Fitting a nanobody to a strand and a helix of agmatinase

How does one protein hold another when the site offers an exposed strand edge beside a helix dotted with charges? The strand presents backbone groups for hydrogen bonding, while the helix mixes nonpolar patches with side chains that are comfortable in water. That is the problem posed by our target, an agmatinase from Streptomycetaceae, and our binder is a nanobody.

The target sequence is: MAISVQVRTFTGTTETTCTHPAVAAVCSRAANEKLPLLGLIDPYDDTVFNCSQLRALIPELRALANDSAADEAEAVRGILALTAQVERQPHRYLVFNGD

The starting nanobody is: EVQLVESGGGVVQPGGSLRLSCAASGFTFSNYELYWYRQAAGIERELIASIFIADGLIYVDSVKGRFTISRDNSENTMYLQMNSLRAEDTGLYYCASAEESDQFDGEDDIQYWGQGTLVTVSS

Folding the sequences together gives this model.
Amino acid sequence: MAISVQVRTFTGTTETTCTHPAVAAVCSRAANEKLPLLGLIDPYDDTVFNCSQLRALIPELRALANDSAADEAEAVRGILALTAQVERQPHRYLVFNGD
Amino acid sequence: EVQLVESGGGVVQPGGSLRLSCAASGFTFSNYELYWYRQAAGIERELIASIFIADGLIYVDSVKGRFTISRDNSENTMYLQMNSLRAEDTGLYYCASAEESDQFDGEDDIQYWGQGTLVTVSS
């Protein structure tokens, strides 16, 4: 199943969506390594992070990229692009949309 | 010399379709992340879509489902298929390319810009 990553507003409106074929592999590896935040992503439901959680989430993402295949590292870069959007604008959330 | 040249802009009625092309010379698209930006009158230029080297995609939601970014590395060309066009889609459309970046919406990281192609959606 595919996992998409979204920036959503406080009212639940989606502003930006990243789809990358390797996002699911990134999330699976995070779960296997028991990462405190990324390891909680539910591949079958939404997982939501607020701006303050990104301070801990971003280092987890970067650590995964350091030891990953090129496509997983690229997926991490796509996720990081959306974290920058969440950090730049008030009342935005990073959402992993599982299915 | 590196050049990006957009084409395919024009005048179209609401609900219509256009396909924009961006042809590159002087570098190979397959090694770059590619972007479409748009600028409406009186508004800052905004990112609307990205395509990554391993075919990861970013879309802003206002175009998602209506626009499709794609590329043909053998032709060194990127495309934006625009369907179900609305008046608010009117603007100058730019293609852009950058080496890998971990920052979203960072125009300062763009290395090459095209000249822009005008899209007008008018009833």

Every structure and every effect on binding here is a computational judgment of a modelled interface, and none has been measured. Residues are numbered sequentially along each chain, without an antibody numbering scheme. Each variant is compared with the best design so far, which we call the parent sequence.

We begin with G56V/Y59W, in the binder's CDR2. G56 lies lightly against target T19, H20, P21 and E74, and Y59 pairs its backbone with that of target T17. The variant is predicted to bind far worse. It has no reliable docked structure, and with two edits together we cannot say which does the harm.

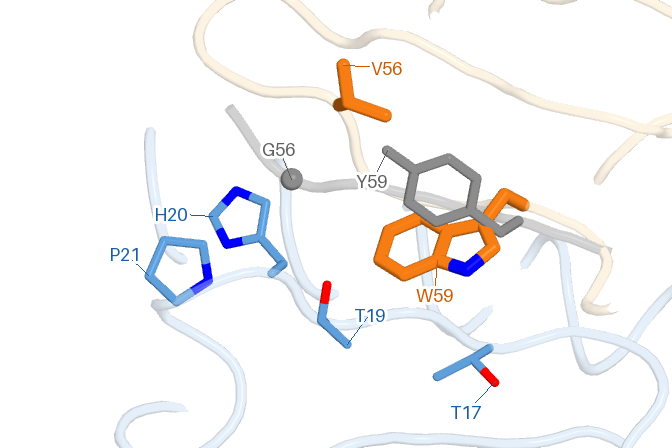
Binder edits G56V/Y59W near target T17, T19, H20 and P21, with old side chains gray, new ones orange and target residues blue. Each close-up shows one of several predicted models, with close polar atoms joined by dashes; the text counts only contacts that most of the models share.

G56N changes only the glycine, placing a polar amide by those same target residues. Computed binding goes down sharply, and the nanobody's placement becomes uncertain. Glycine fits tight spaces and allows unusual backbone angles, and either property might matter here.

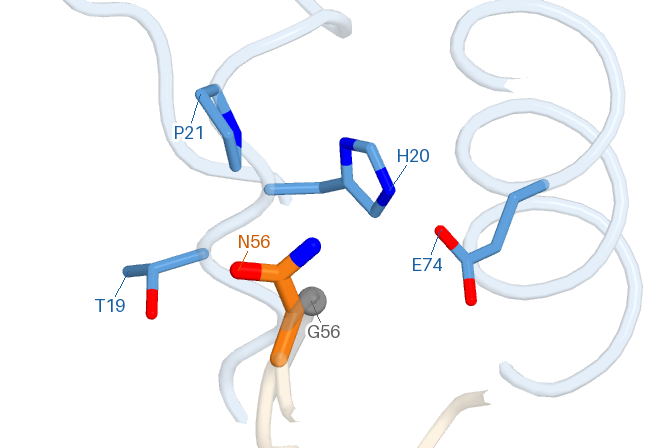
Binder edit G56N beside target T19, H20, P21 and E74.

A54V/F104W enlarges two nonpolar residues. In CDR2, A54 rests on target D71 and makes a backbone hydrogen bond to E74; in CDR3, F104 lies against target T16 and A81. The pair is predicted to bind worse. There is no trustworthy complex to inspect, and either the branched valine or the larger ring could be responsible.

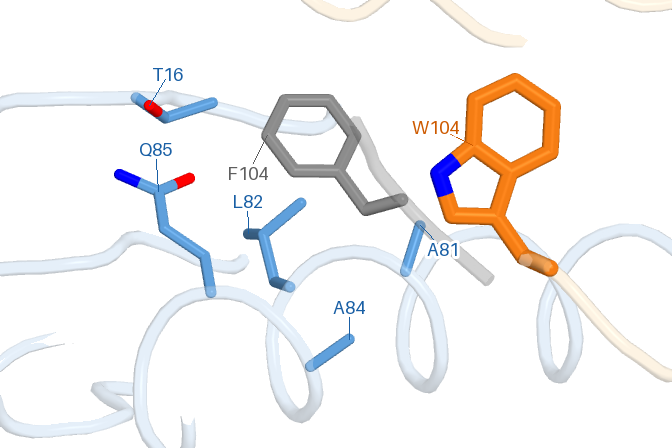
Binder edit F104W, laid onto the earlier design's pose, with target T16, A81, L82, A84 and Q85.

Now take G56S, which puts a small hydroxyl side chain where glycine skims target T19, H20, P21 and E74. Predicted binding is far worse, with no dependable arrangement of the two proteins. Apparently even serine is more than this position accommodates.

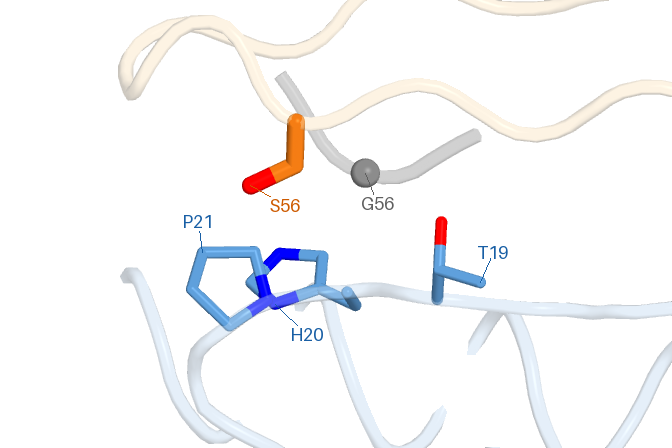
Binder edit G56S beside target T19, H20 and P21.

G56V on its own brings a branched hydrocarbon to the same spot between the target's loop and helix. Computed binding again falls a long way, and the docking is unresolved. Valine is therefore enough to cause a large loss without Y59W, whose own effect remains unknown.

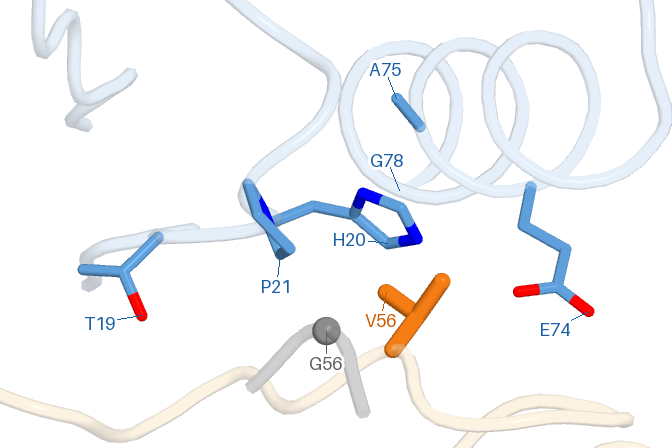
Binder edit G56V with target T19, H20, P21, E74, A75 and G78.

Still working from the starting sequence, A54L lengthens the alanine that touches target D71 and bonds to E74. This variant is predicted to bind far better and becomes the parent sequence. L54 keeps the backbone hydrogen bond and now lies against target A70, D71 and E74. Even acidic residues have carbon atoms to pack against, and leucine probably covers more of them at the start of the helix. The valine tried earlier is shorter and branches nearer the backbone, although its companion edit prevents a clean comparison.

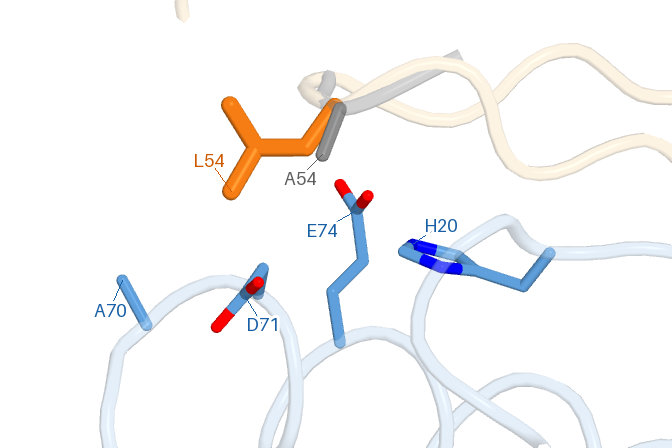
Binder edit A54L with target H20, A70, D71 and E74.

I58F alters a CDR2 side chain that touches both C18 on the target's strand and L82 on its helix. Computed binding drops steeply. No convincing complex emerges, but a reasonable inference is that the rigid ring does not fit the space that isoleucine occupies.

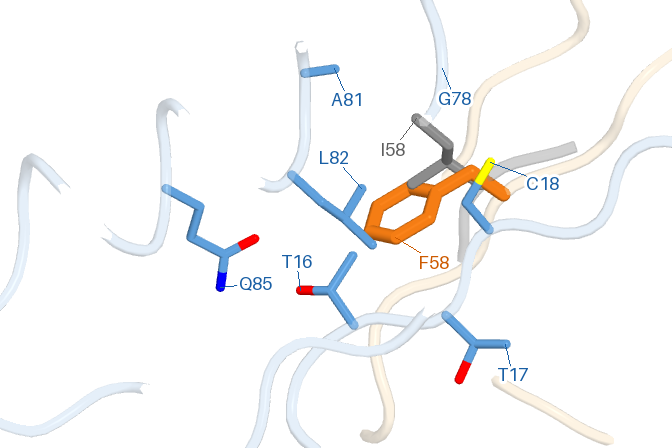
Binder edit I58F, laid onto the earlier design's pose, with target residues including C18, G78, A81 and L82.

In F52L/D105T, the first edit replaces a CDR2 ring lying across target E74, R77 and G78, and the second a CDR3 aspartate that only grazes target R88. The variant is predicted to bind much worse and cannot be placed with confidence. Glycine leaves a flat patch on a helix, so losing the ring over G78 is a plausible cause, but the two edits are not separated.

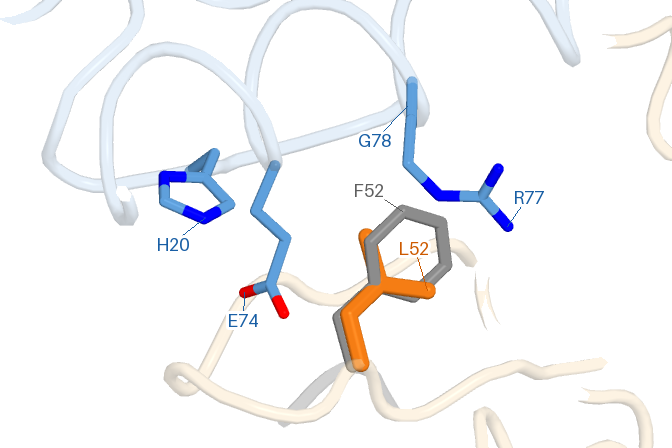
Binder edit F52L with target H20, E74, R77 and G78.

G56Q offers a longer, flexible side chain in place of glycine's light contact with target T19, H20, P21 and E74. Computed binding goes down heavily, leaving no credible pose. Small, branched and flexible replacements all fare alike, which suggests that the difficulty is having a side chain at all.

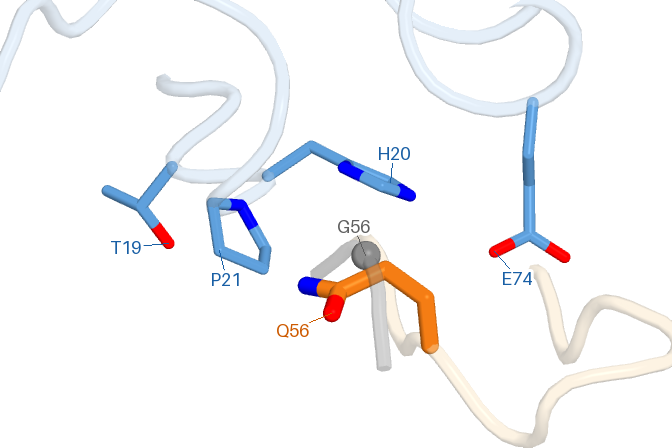
Binder edit G56Q beside target T19, H20, P21 and E74.

Turn to CDR3 and E100A. The glutamate leans on target R77 and forms a salt bridge with it, while also sitting near the negative charge of target E74. The variant is predicted to bind better, and the edit joins A54L in the parent sequence. Alanine hardly reaches R77, and binder D102 gains a backbone hydrogen bond to target R62. Relief of the repulsion may outweigh the lost salt bridge.

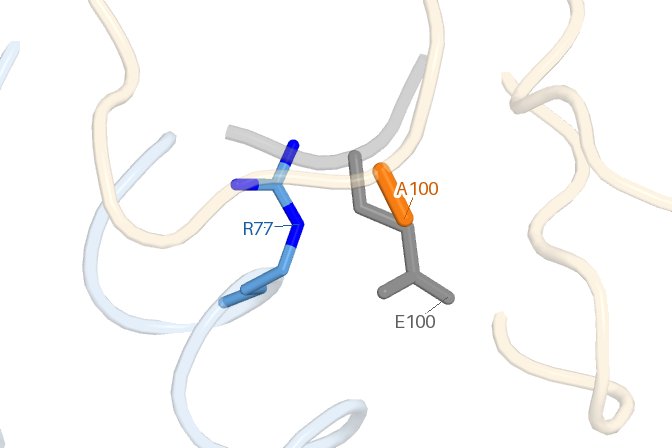
Binder edit E100A beside target R77.

A100D puts a shorter acid where alanine just brushes target R77. Computed binding goes down, so alanine stays. Aspartate restores the packing and salt bridge with R77, and binder Q103 now touches target R62, but D102 loses its bond to that residue. Both acids make the bridge and both trail alanine, perhaps because a negative charge is costly here or because the loop sits less favorably.

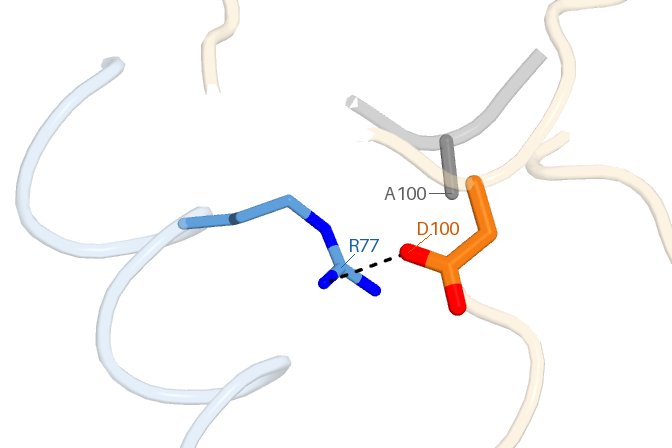
Binder edit A100D beside target R77.

With I58S, the side chain spanning target C18 and L82 becomes small and polar. The prediction is for far worse binding, with no well-defined complex. Serine probably leaves this greasy space unfilled. Taken with the phenylalanine result, that points to a need for both nonpolar character and a particular size.

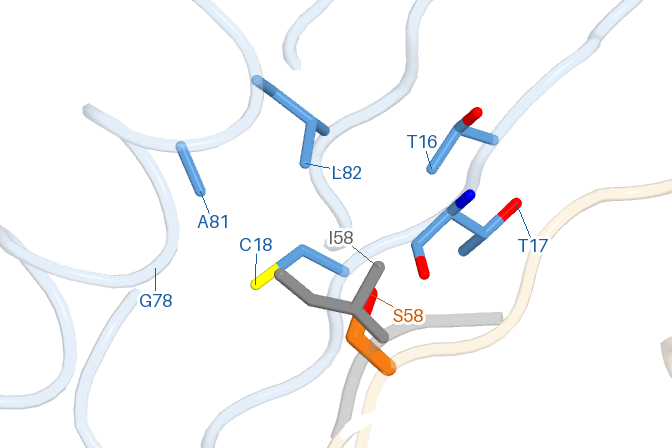
Binder edit I58S, laid onto the earlier design's pose, with target residues including C18, G78, A81 and L82.

Next comes L57F/D105V. Binder L57 pairs backbone to backbone with target T19, while D105 by now has no persistent target contact. Computed binding goes up, and both edits enter the parent sequence. F57 keeps the backbone bond, and V105 likewise finds no steady partner. Elsewhere, binder F104 gains contact with target A84, while F52 loses its packing against target R77 and D102 its bond to target R62. These shifts do not clearly explain the gain, and neither edit can claim it alone.

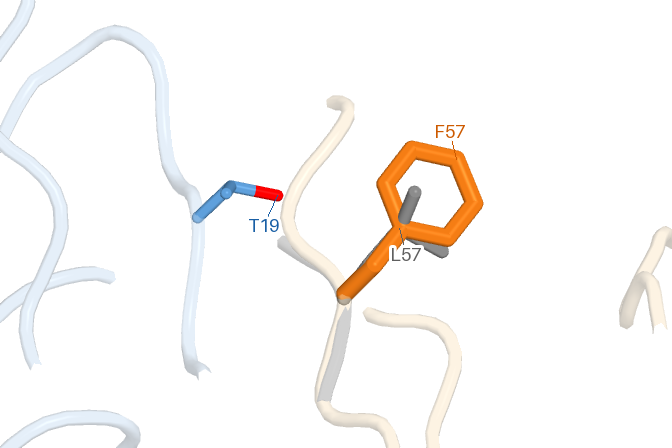
Binder edit L57F beside target T19.

D55G removes a CDR2 side chain that rests against target P21. Predicted binding is essentially unchanged, and the parent sequence keeps D55. The glycine makes only glancing contact with target T19, H20, P21 and E74, so the aspartate's packing seems to contribute little on balance.

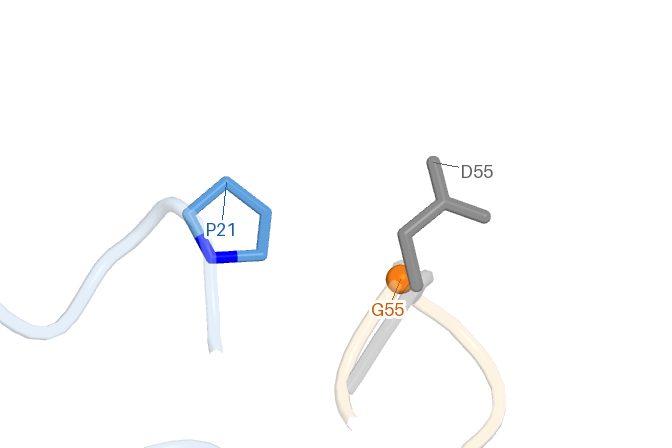
Binder edit D55G beside target P21.

F57Q exchanges the ring for a polar amide at the position whose backbone pairs with target T19. This variant is predicted to bind far worse. The backbone bond survives and binder F52 regains target R77, while D55 loses contact with target P21. The contacts say little about so large a loss, though a nonpolar side chain may help hold CDR2 in shape.

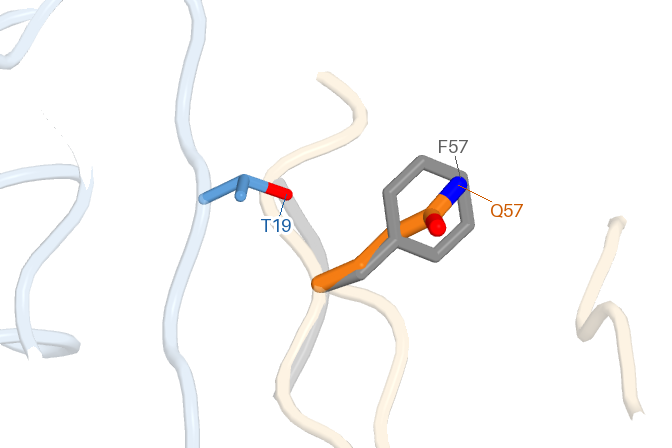
Binder edit F57Q beside target T19.

F57W puts a larger ring on that same backbone partner of target T19. Computed binding goes down, and F57 is retained. Tryptophan keeps the backbone bond and adds packing against T19, and binder D55 gains backbone hydrogen bonds to target H20 and E74. The added contacts do not account for the outcome; accommodating the bulk may carry a cost of its own.

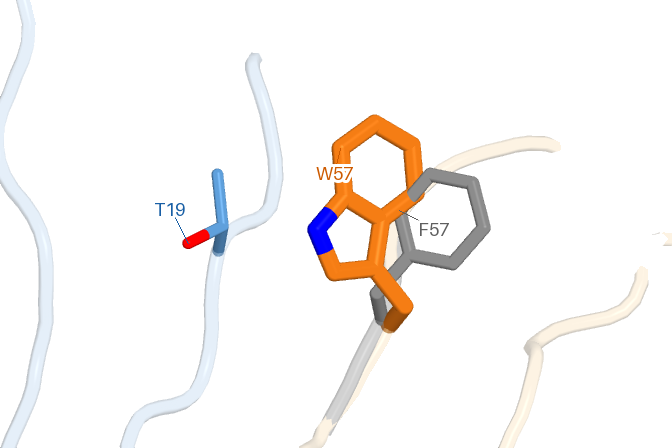
Binder edit F57W beside target T19.

The best design overall carries A54L/L57F/E100A/D105V. It is predicted to bind far better than the start, and its interface is modelled with confidence.

Its sequence is: EVQLVESGGGVVQPGGSLRLSCAASGFTFSNYELYWYRQAAGIERELIASIFILDGFIYVDSVKGRFTISRDNSENTMYLQMNSLRAEDTGLYYCASAEASDQFVGEDDIQYWGQGTLVTVSS

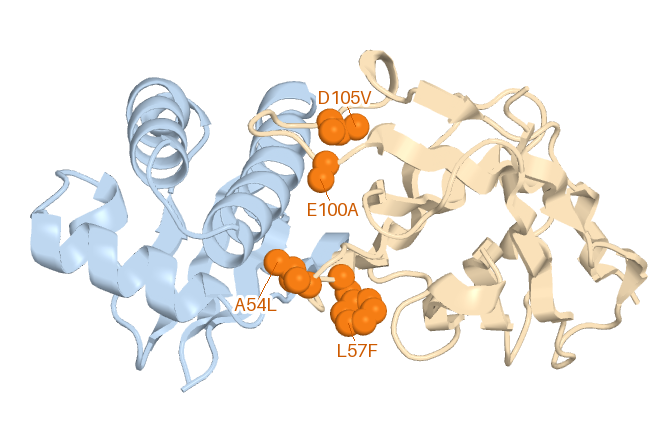
The whole final complex, with the target pale blue, the binder pale orange and side chains that differ from the start as orange spheres.

So what does this target want from a binder? The predictions favor backbone pairing along its strand, with binder F57, Y59 and D61 meeting target T19, T17 and E15. Beside that, they favor fitted nonpolar side chains: leucine at binder position 54 against the start of the helix, and isoleucine at 58 between target C18 and L82. The best design also keeps F52 over target E74 and G78, and F104 on target L80, A81 and A84, although neither ring is tested alone.

At binder position 56 the predictions favor glycine over every replacement tried, at 57 phenylalanine over glutamine or tryptophan, and at 100 a small neutral residue, while 55 can do without its side chain. The things to avoid are a side chain at 56, a bulky ring or small polar group at 58, and an acid at 100, even one that offers target R77 a salt bridge.